User: The target is conjugal transfer protein TrbF from an unclassified Brevundimonas, possibly just one domain of it.

Target sequence: EPNEAQISHALAGWVRDVRSKSIDPIVIRQNWLRAYDLLTPKAATFLNAWAQTHDPFVDVGREAVNVEILNVVRRSGRTFDLQWRETRFVNGQAAGAQRWRALITTTLQPPKTEAELLRNPLGLKIEDVSWTPDVA

Starting minibinder: MSRRRRRRRRRRRLEAEFEEVADVIFDFLIKNKPSSSERFRLFTAMFEAQEEIASGSGKGAPALDALISVFSSIR

Here is the predicted structure of the unmutated complex.
Amino acid sequence: EPNEAQISHALAGWVRDVRSKSIDPIVIRQNWLRAYDLLTPKAATFLNAWAQTHDPFVDVGREAVNVEILNVVRRSGRTFDLQWRETRFVNGQAAGAQRWRALITTTLQPPKTEAELLRNPLGLKIEDVSWTPDVA
Amino acid sequence: MSRRRRRRRRRRRLEAEFEEVADVIFDFLIKNKPSSSERFRLFTAMFEAQEEIASGSGKGAPALDALISVFSSIR
């Protein structure tokens, strides 16, 4: 059973995978598919719907986004509050920063196959995600 | 060949094919800018294929076929 630190580390990694944007398209692909390993179908619907209206692959090579995790706090048994800052770069120049906040609900689904174990050894799954720009 | 070894070999073959297809799809997503509904259909099919292959459910091959079909309809 994963402890709180392991869960927090995994969720921070997941946010980096889906919200950062590398100059390198190989890294973008790797991050996106790795993020899927932590998703239930419900959470995948959220991410895919987000990507429907916020194209994560626009301007690859010209635009990059760096993600800095600011805080990860457990709010209840399965709900975590994450705060991070996104700094956008266009043609190598900083083009603004935005702080974000998410509530992420988790569940445990122990891996049952060798493939599942290699991809998600903790068996930690994201069941629900809600995120918003943080005004401050 | 045992049933377990056959399932493992089949899964590995499906995983390799999925990775190959995914590489082409991601290149397409970056270069061709499909519509928002096309992106949603493609992402949904990719997630399902990845999950079904990893789970060993027996639905991995049909899920991969569905992904290829969605991609063909968009491209």

Reply: Every structure and outcome here reflects how a computer model sees the interface, and none comes from an experiment.

User: What does I30F/F43V do to the binder?

Reply: It ranks far lower, with no reliable placement on the target. In the starting design, Ile30 on helix 1 touches the target's Pro25, Phe57 and Val60, while Phe43 on helix 2 nestles among Trp32, Asn48, Ala51 and Phe57. Crowding the first site or underfilling the second could be responsible.

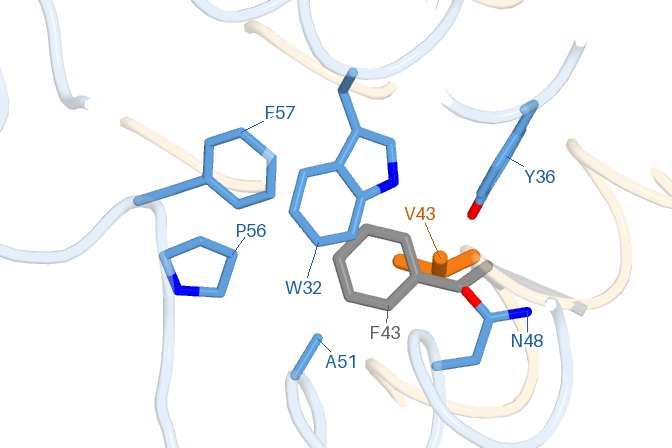
F43V overlaid on the earlier pose near Trp32 and Phe57, with the old side chain gray, the new one orange and target residues blue. Only one of the repeated predictions is pictured each time, with dashes for its possible hydrogen bonds; the text counts only contacts that most of the models share.

User: And F40V?

Reply: The calculation strongly disfavors it. Phe40 on helix 2 covers the target's Asn48, Ala49 and Gln52, whereas valine reaches only Gln52. This surface seems to need a larger side chain.

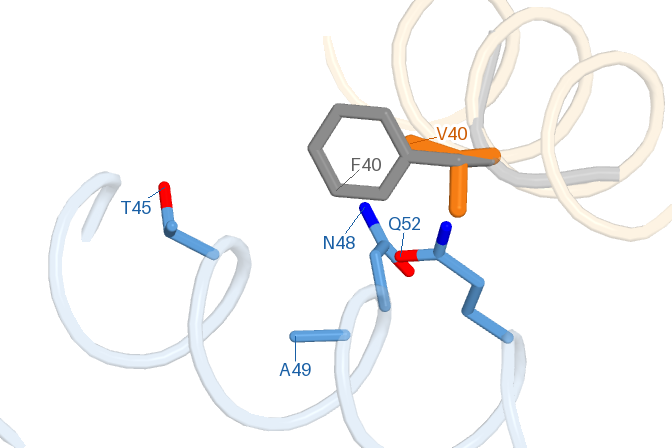
F40V beside the target's Asn48, Ala49 and Gln52.

User: What about F18N/I30N?

Reply: This mutant is predicted to bind far worse, and its pose is uncertain. On helix 1, Phe18 normally meets the target's Leu33, and Ile30 the patch around Phe57. Polar asparagine probably suits such greasy partners poorly, though either mutation could dominate.

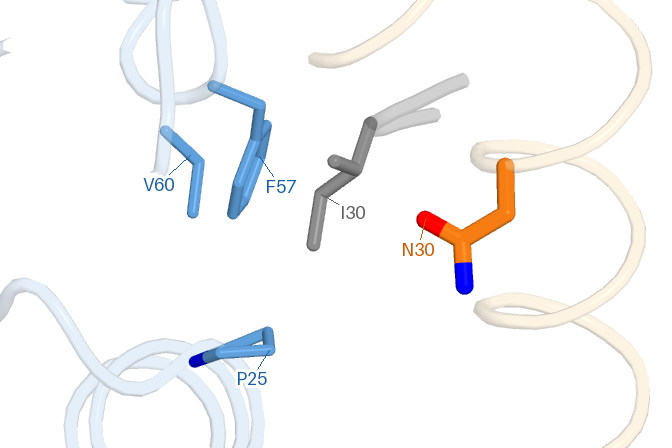
I30N overlaid on the earlier pose near the target's Pro25, Phe57 and Val60.

User: How does R8Y/R39H fare?

Reply: It is predicted to be neutral. On helix 1, Tyr8 only grazes the target's Glu114, where Arg8 forms a salt bridge. On helix 2, His39 gives up arginine's salt bridge to the target's Asp55 and its hydrogen bonds to the backbone of Ala51 and Gln52, but hydrogen-bonds to Asp55, which may compensate. Some helix 1 packing also disappears. The starting sequence remains the working design.

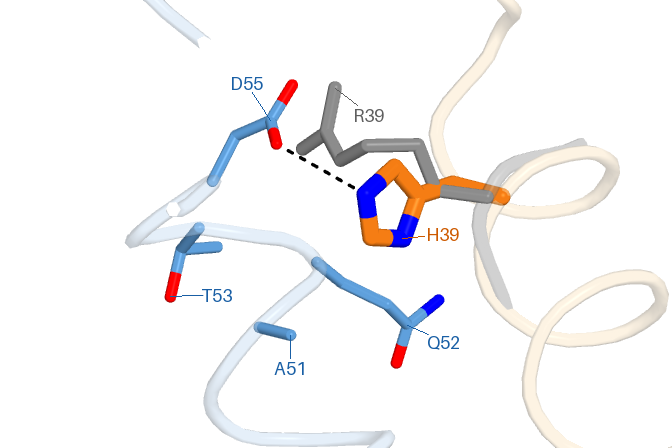
R39H near the target's Ala51, Gln52 and Asp55.

User: What happens with A54Y?

Reply: It ranks about the same and is not kept. Like alanine, Tyr54 on helix 2 hydrogen-bonds through its backbone to the target's Thr113. Its ring adds contact with Ala115 and Arg119, perhaps offset by the binder's Phe18 leaving the target's Leu33.

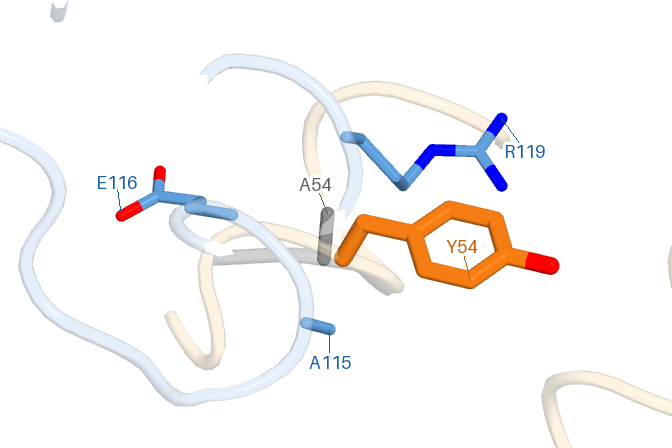
A54Y next to the target's Ala115, Glu116 and Arg119.

User: And F18W/F26A?

Reply: The pair is predicted to destabilize the complex severely, leaving no dependable pose. Phe26 on helix 1 lies against the target's Arg29, Trp32, Leu33 and Phe57, a space alanine could hardly fill. A bulkier Trp18 beside that same Leu33 may also contribute.

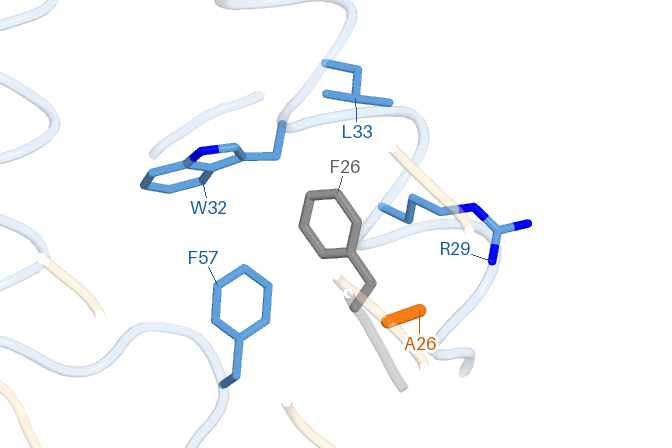
F26A overlaid on the earlier pose among the target's Arg29, Trp32, Leu33 and Phe57.

User: What does S37M/F43V give?

Reply: A much lower rank, without a trustworthy binding position. Ser37 on helix 2 only brushes the target's Gln52, whereas Phe43 is central. Both mutants carrying Val43 fare badly, suggesting valine fits poorly, although it never appears alone.

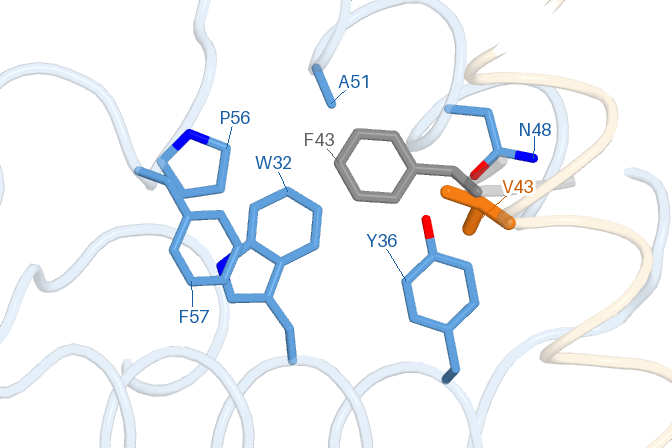
F43V with the target's Trp32, Tyr36, Asn48 and Phe57.

User: What about S36G?

Reply: It ranks higher and becomes the working design. Ser36 rests against the target's Gln52, which glycine scarcely reaches. The contacts don't explain the gain, though glycine might let the start of helix 2 settle more comfortably.

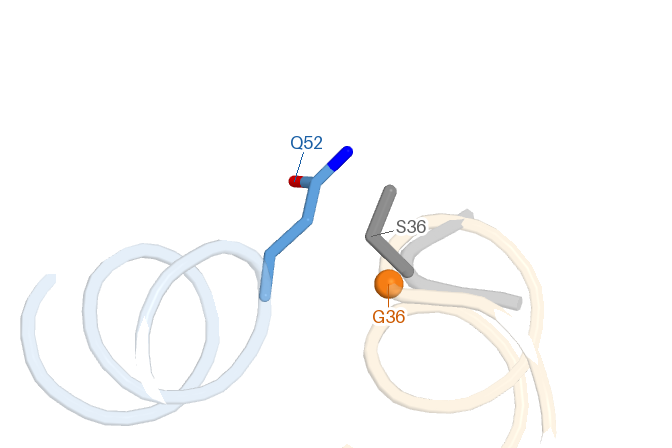
S36G beside the target's Gln52.

User: How does F26L/R39Y compare with that?

Reply: It is predicted to be highly deleterious, and the binder's placement becomes unclear. Leucine removes the ring lying against the target's Trp32 and Phe57, while tyrosine cannot form Arg39's salt bridge with the target's Asp55. The His39 mutant tolerates losing that bridge, so tyrosine's bulk or Leu26 is a likelier cause.

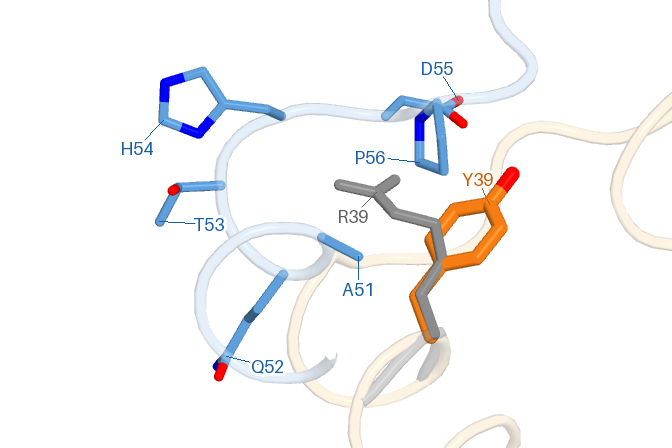
R39Y overlaid on the earlier pose near the target's Ala51, Gln52 and Asp55.

User: And R11A/F43N?

Reply: This one ranks far lower. On helix 1, Ala11 loses arginine's salt bridge to the target's Glu114 and its contact with Ala115. Asn43 retains only the target's Asn48, losing the aromatic partners and the hydrogen bond from its own backbone to Tyr36. The binder's Ile30 and Arg39 also shed contacts. A polar residue in this hydrophobic site plausibly loosens its surroundings, but Ala11 may share the blame.

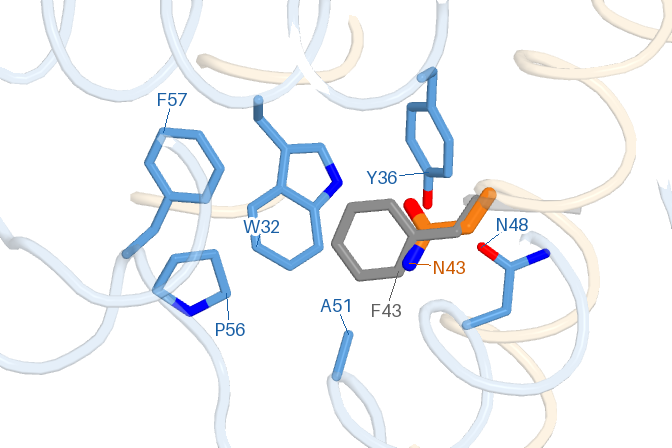
F43N among the target's Trp32, Tyr36, Asn48 and Phe57.

User: What is the effect of R8K/A54V?

Reply: The calculation is indifferent, so neither mutation is kept. Lys8 forms a salt bridge with the target's Glu114, which Arg8 only skims in the working design. Val54 preserves the hydrogen bond to the target's Thr113 and adds contact with Ala115, Glu116 and Arg119. Extra contact at this edge appears to count for little.

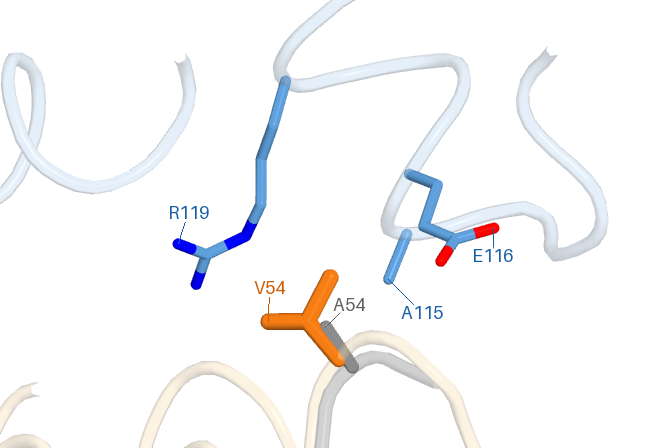
A54V next to the target's Ala115, Glu116 and Arg119.

User: What about D23E/E51F?

Reply: It is predicted to bind better, and both mutations join Gly36 in the working design. Glu23 on helix 1 still touches the target's Arg29, but without aspartate's salt bridge. Phe51 on helix 2 trades glutamate's salt bridge with the target's Lys125 for contact with Pro41, and the binder's Phe43 gains the target's Pro56. Rings often sit well against proline, which may outweigh exposed charge pairs, but neither mutation can be credited alone.

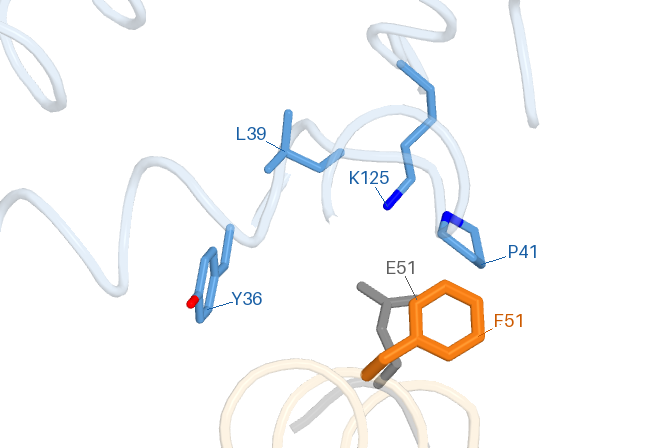
E51F near the target's Pro41 and Lys125.

User: How does F43L do?

Reply: It is predicted to be neutral, and Phe43 stays. Leucine keeps the target's Trp32, Asn48 and Phe57 and the hydrogen bond to Tyr36, but loses Ala51 and Pro56. Nearby, the target's Phe57 exchanges the binder's Ile30 for Arg39, and the binder's Met46 reaches the target's Leu33. Hydrophobic reach, which valine and asparagine lack, seems to matter more here than aromaticity.

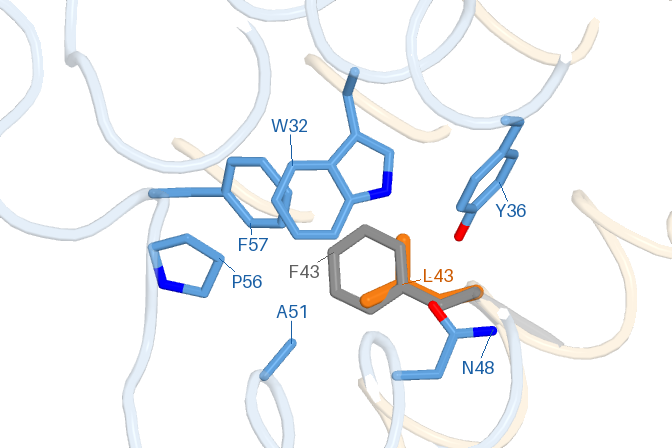
F43L among the target's Trp32, Asn48, Pro56 and Phe57.

User: And F26L/Q50M?

Reply: The calculation heavily disfavors it and finds no convincing pose. Gln50 on helix 2 hydrogen-bonds to the target's Asp37 and Leu33 backbone, which methionine cannot reproduce. Leu26 again removes the ring beside the target's Trp32 and Phe57. Either loss could account for the drop.

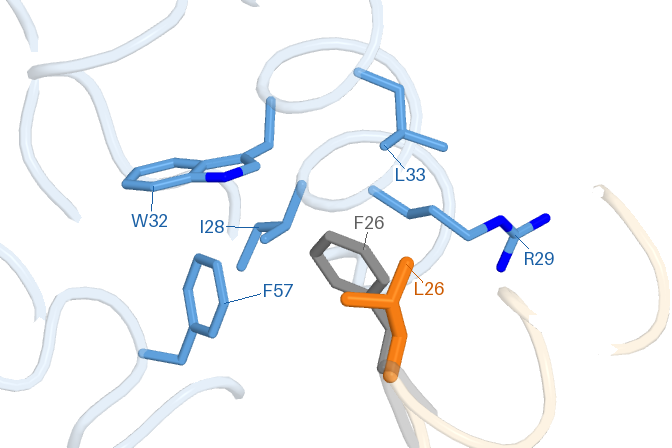
F26L overlaid on the earlier pose near the target's Arg29, Trp32, Leu33 and Phe57.

User: What does S57D change?

Reply: The rank hardly moves, and the working design stands. This binder position lies in a loop, where neither serine nor aspartate consistently reaches the target, so the new charge has no evident partner.

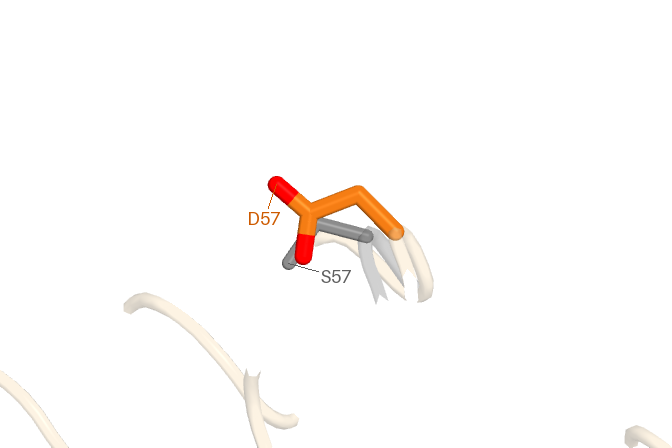
S57D, with no target residue close enough to draw.

User: What about Q50R?

Reply: It is predicted to bind much worse, with the pose left in doubt. Arginine might seem a natural partner for the target's Asp37, but Gln50 bonds to both that residue and the Leu33 backbone. The longer, charged side chain probably cannot match that geometry.

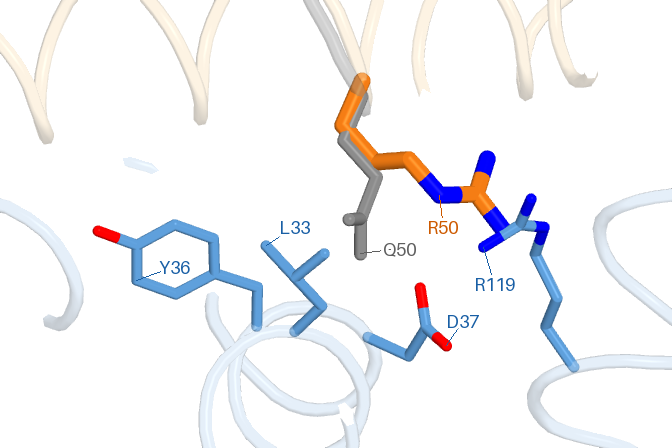
Q50R overlaid on the earlier pose near the target's Leu33, Asp37 and Arg119.

User: Which design is best overall, and what does this target want?

Reply: The best carries D23E/S36G/E51F. It ranks higher than the start, and its interface is confidently predicted.

Final sequence: MSRRRRRRRRRRRLEAEFEEVAEVIFDFLIKNKPSGSERFRLFTAMFEAQFEIASGSGKGAPALDALISVFSSIR

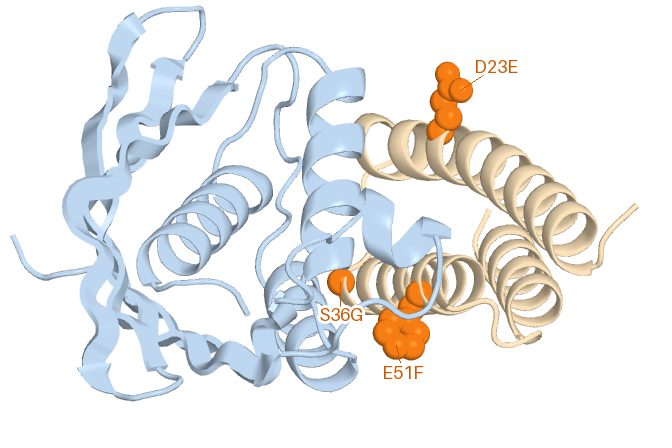
The final complex, with the target pale blue, the binder pale orange and the mutated side chains as orange spheres.

The predictions favor a hydrophobic center covering the target's Trp32, Leu33 and Phe57, supplied by the binder's Phe26, Ile30 and either phenylalanine or leucine at 43. The case for Phe26, Ile30 and neighboring Phe18 rests on paired mutations. Phe47 lies against the target's Tyr36 and Pro41 but is never varied.

Single mutations support a large side chain at binder position 40, a glutamine at 50 for its hydrogen bonds, and glycine over serine at 36. Glu23 and Phe51 are favored together. Positions 8, 54 and 57 look tolerant, and 39 accepts histidine alongside Tyr8.

The calculations argue against small or polar replacements in the hydrophobic center, valine at 40 and arginine at 50, and they give little reward for extra salt bridges or contacts at the rim.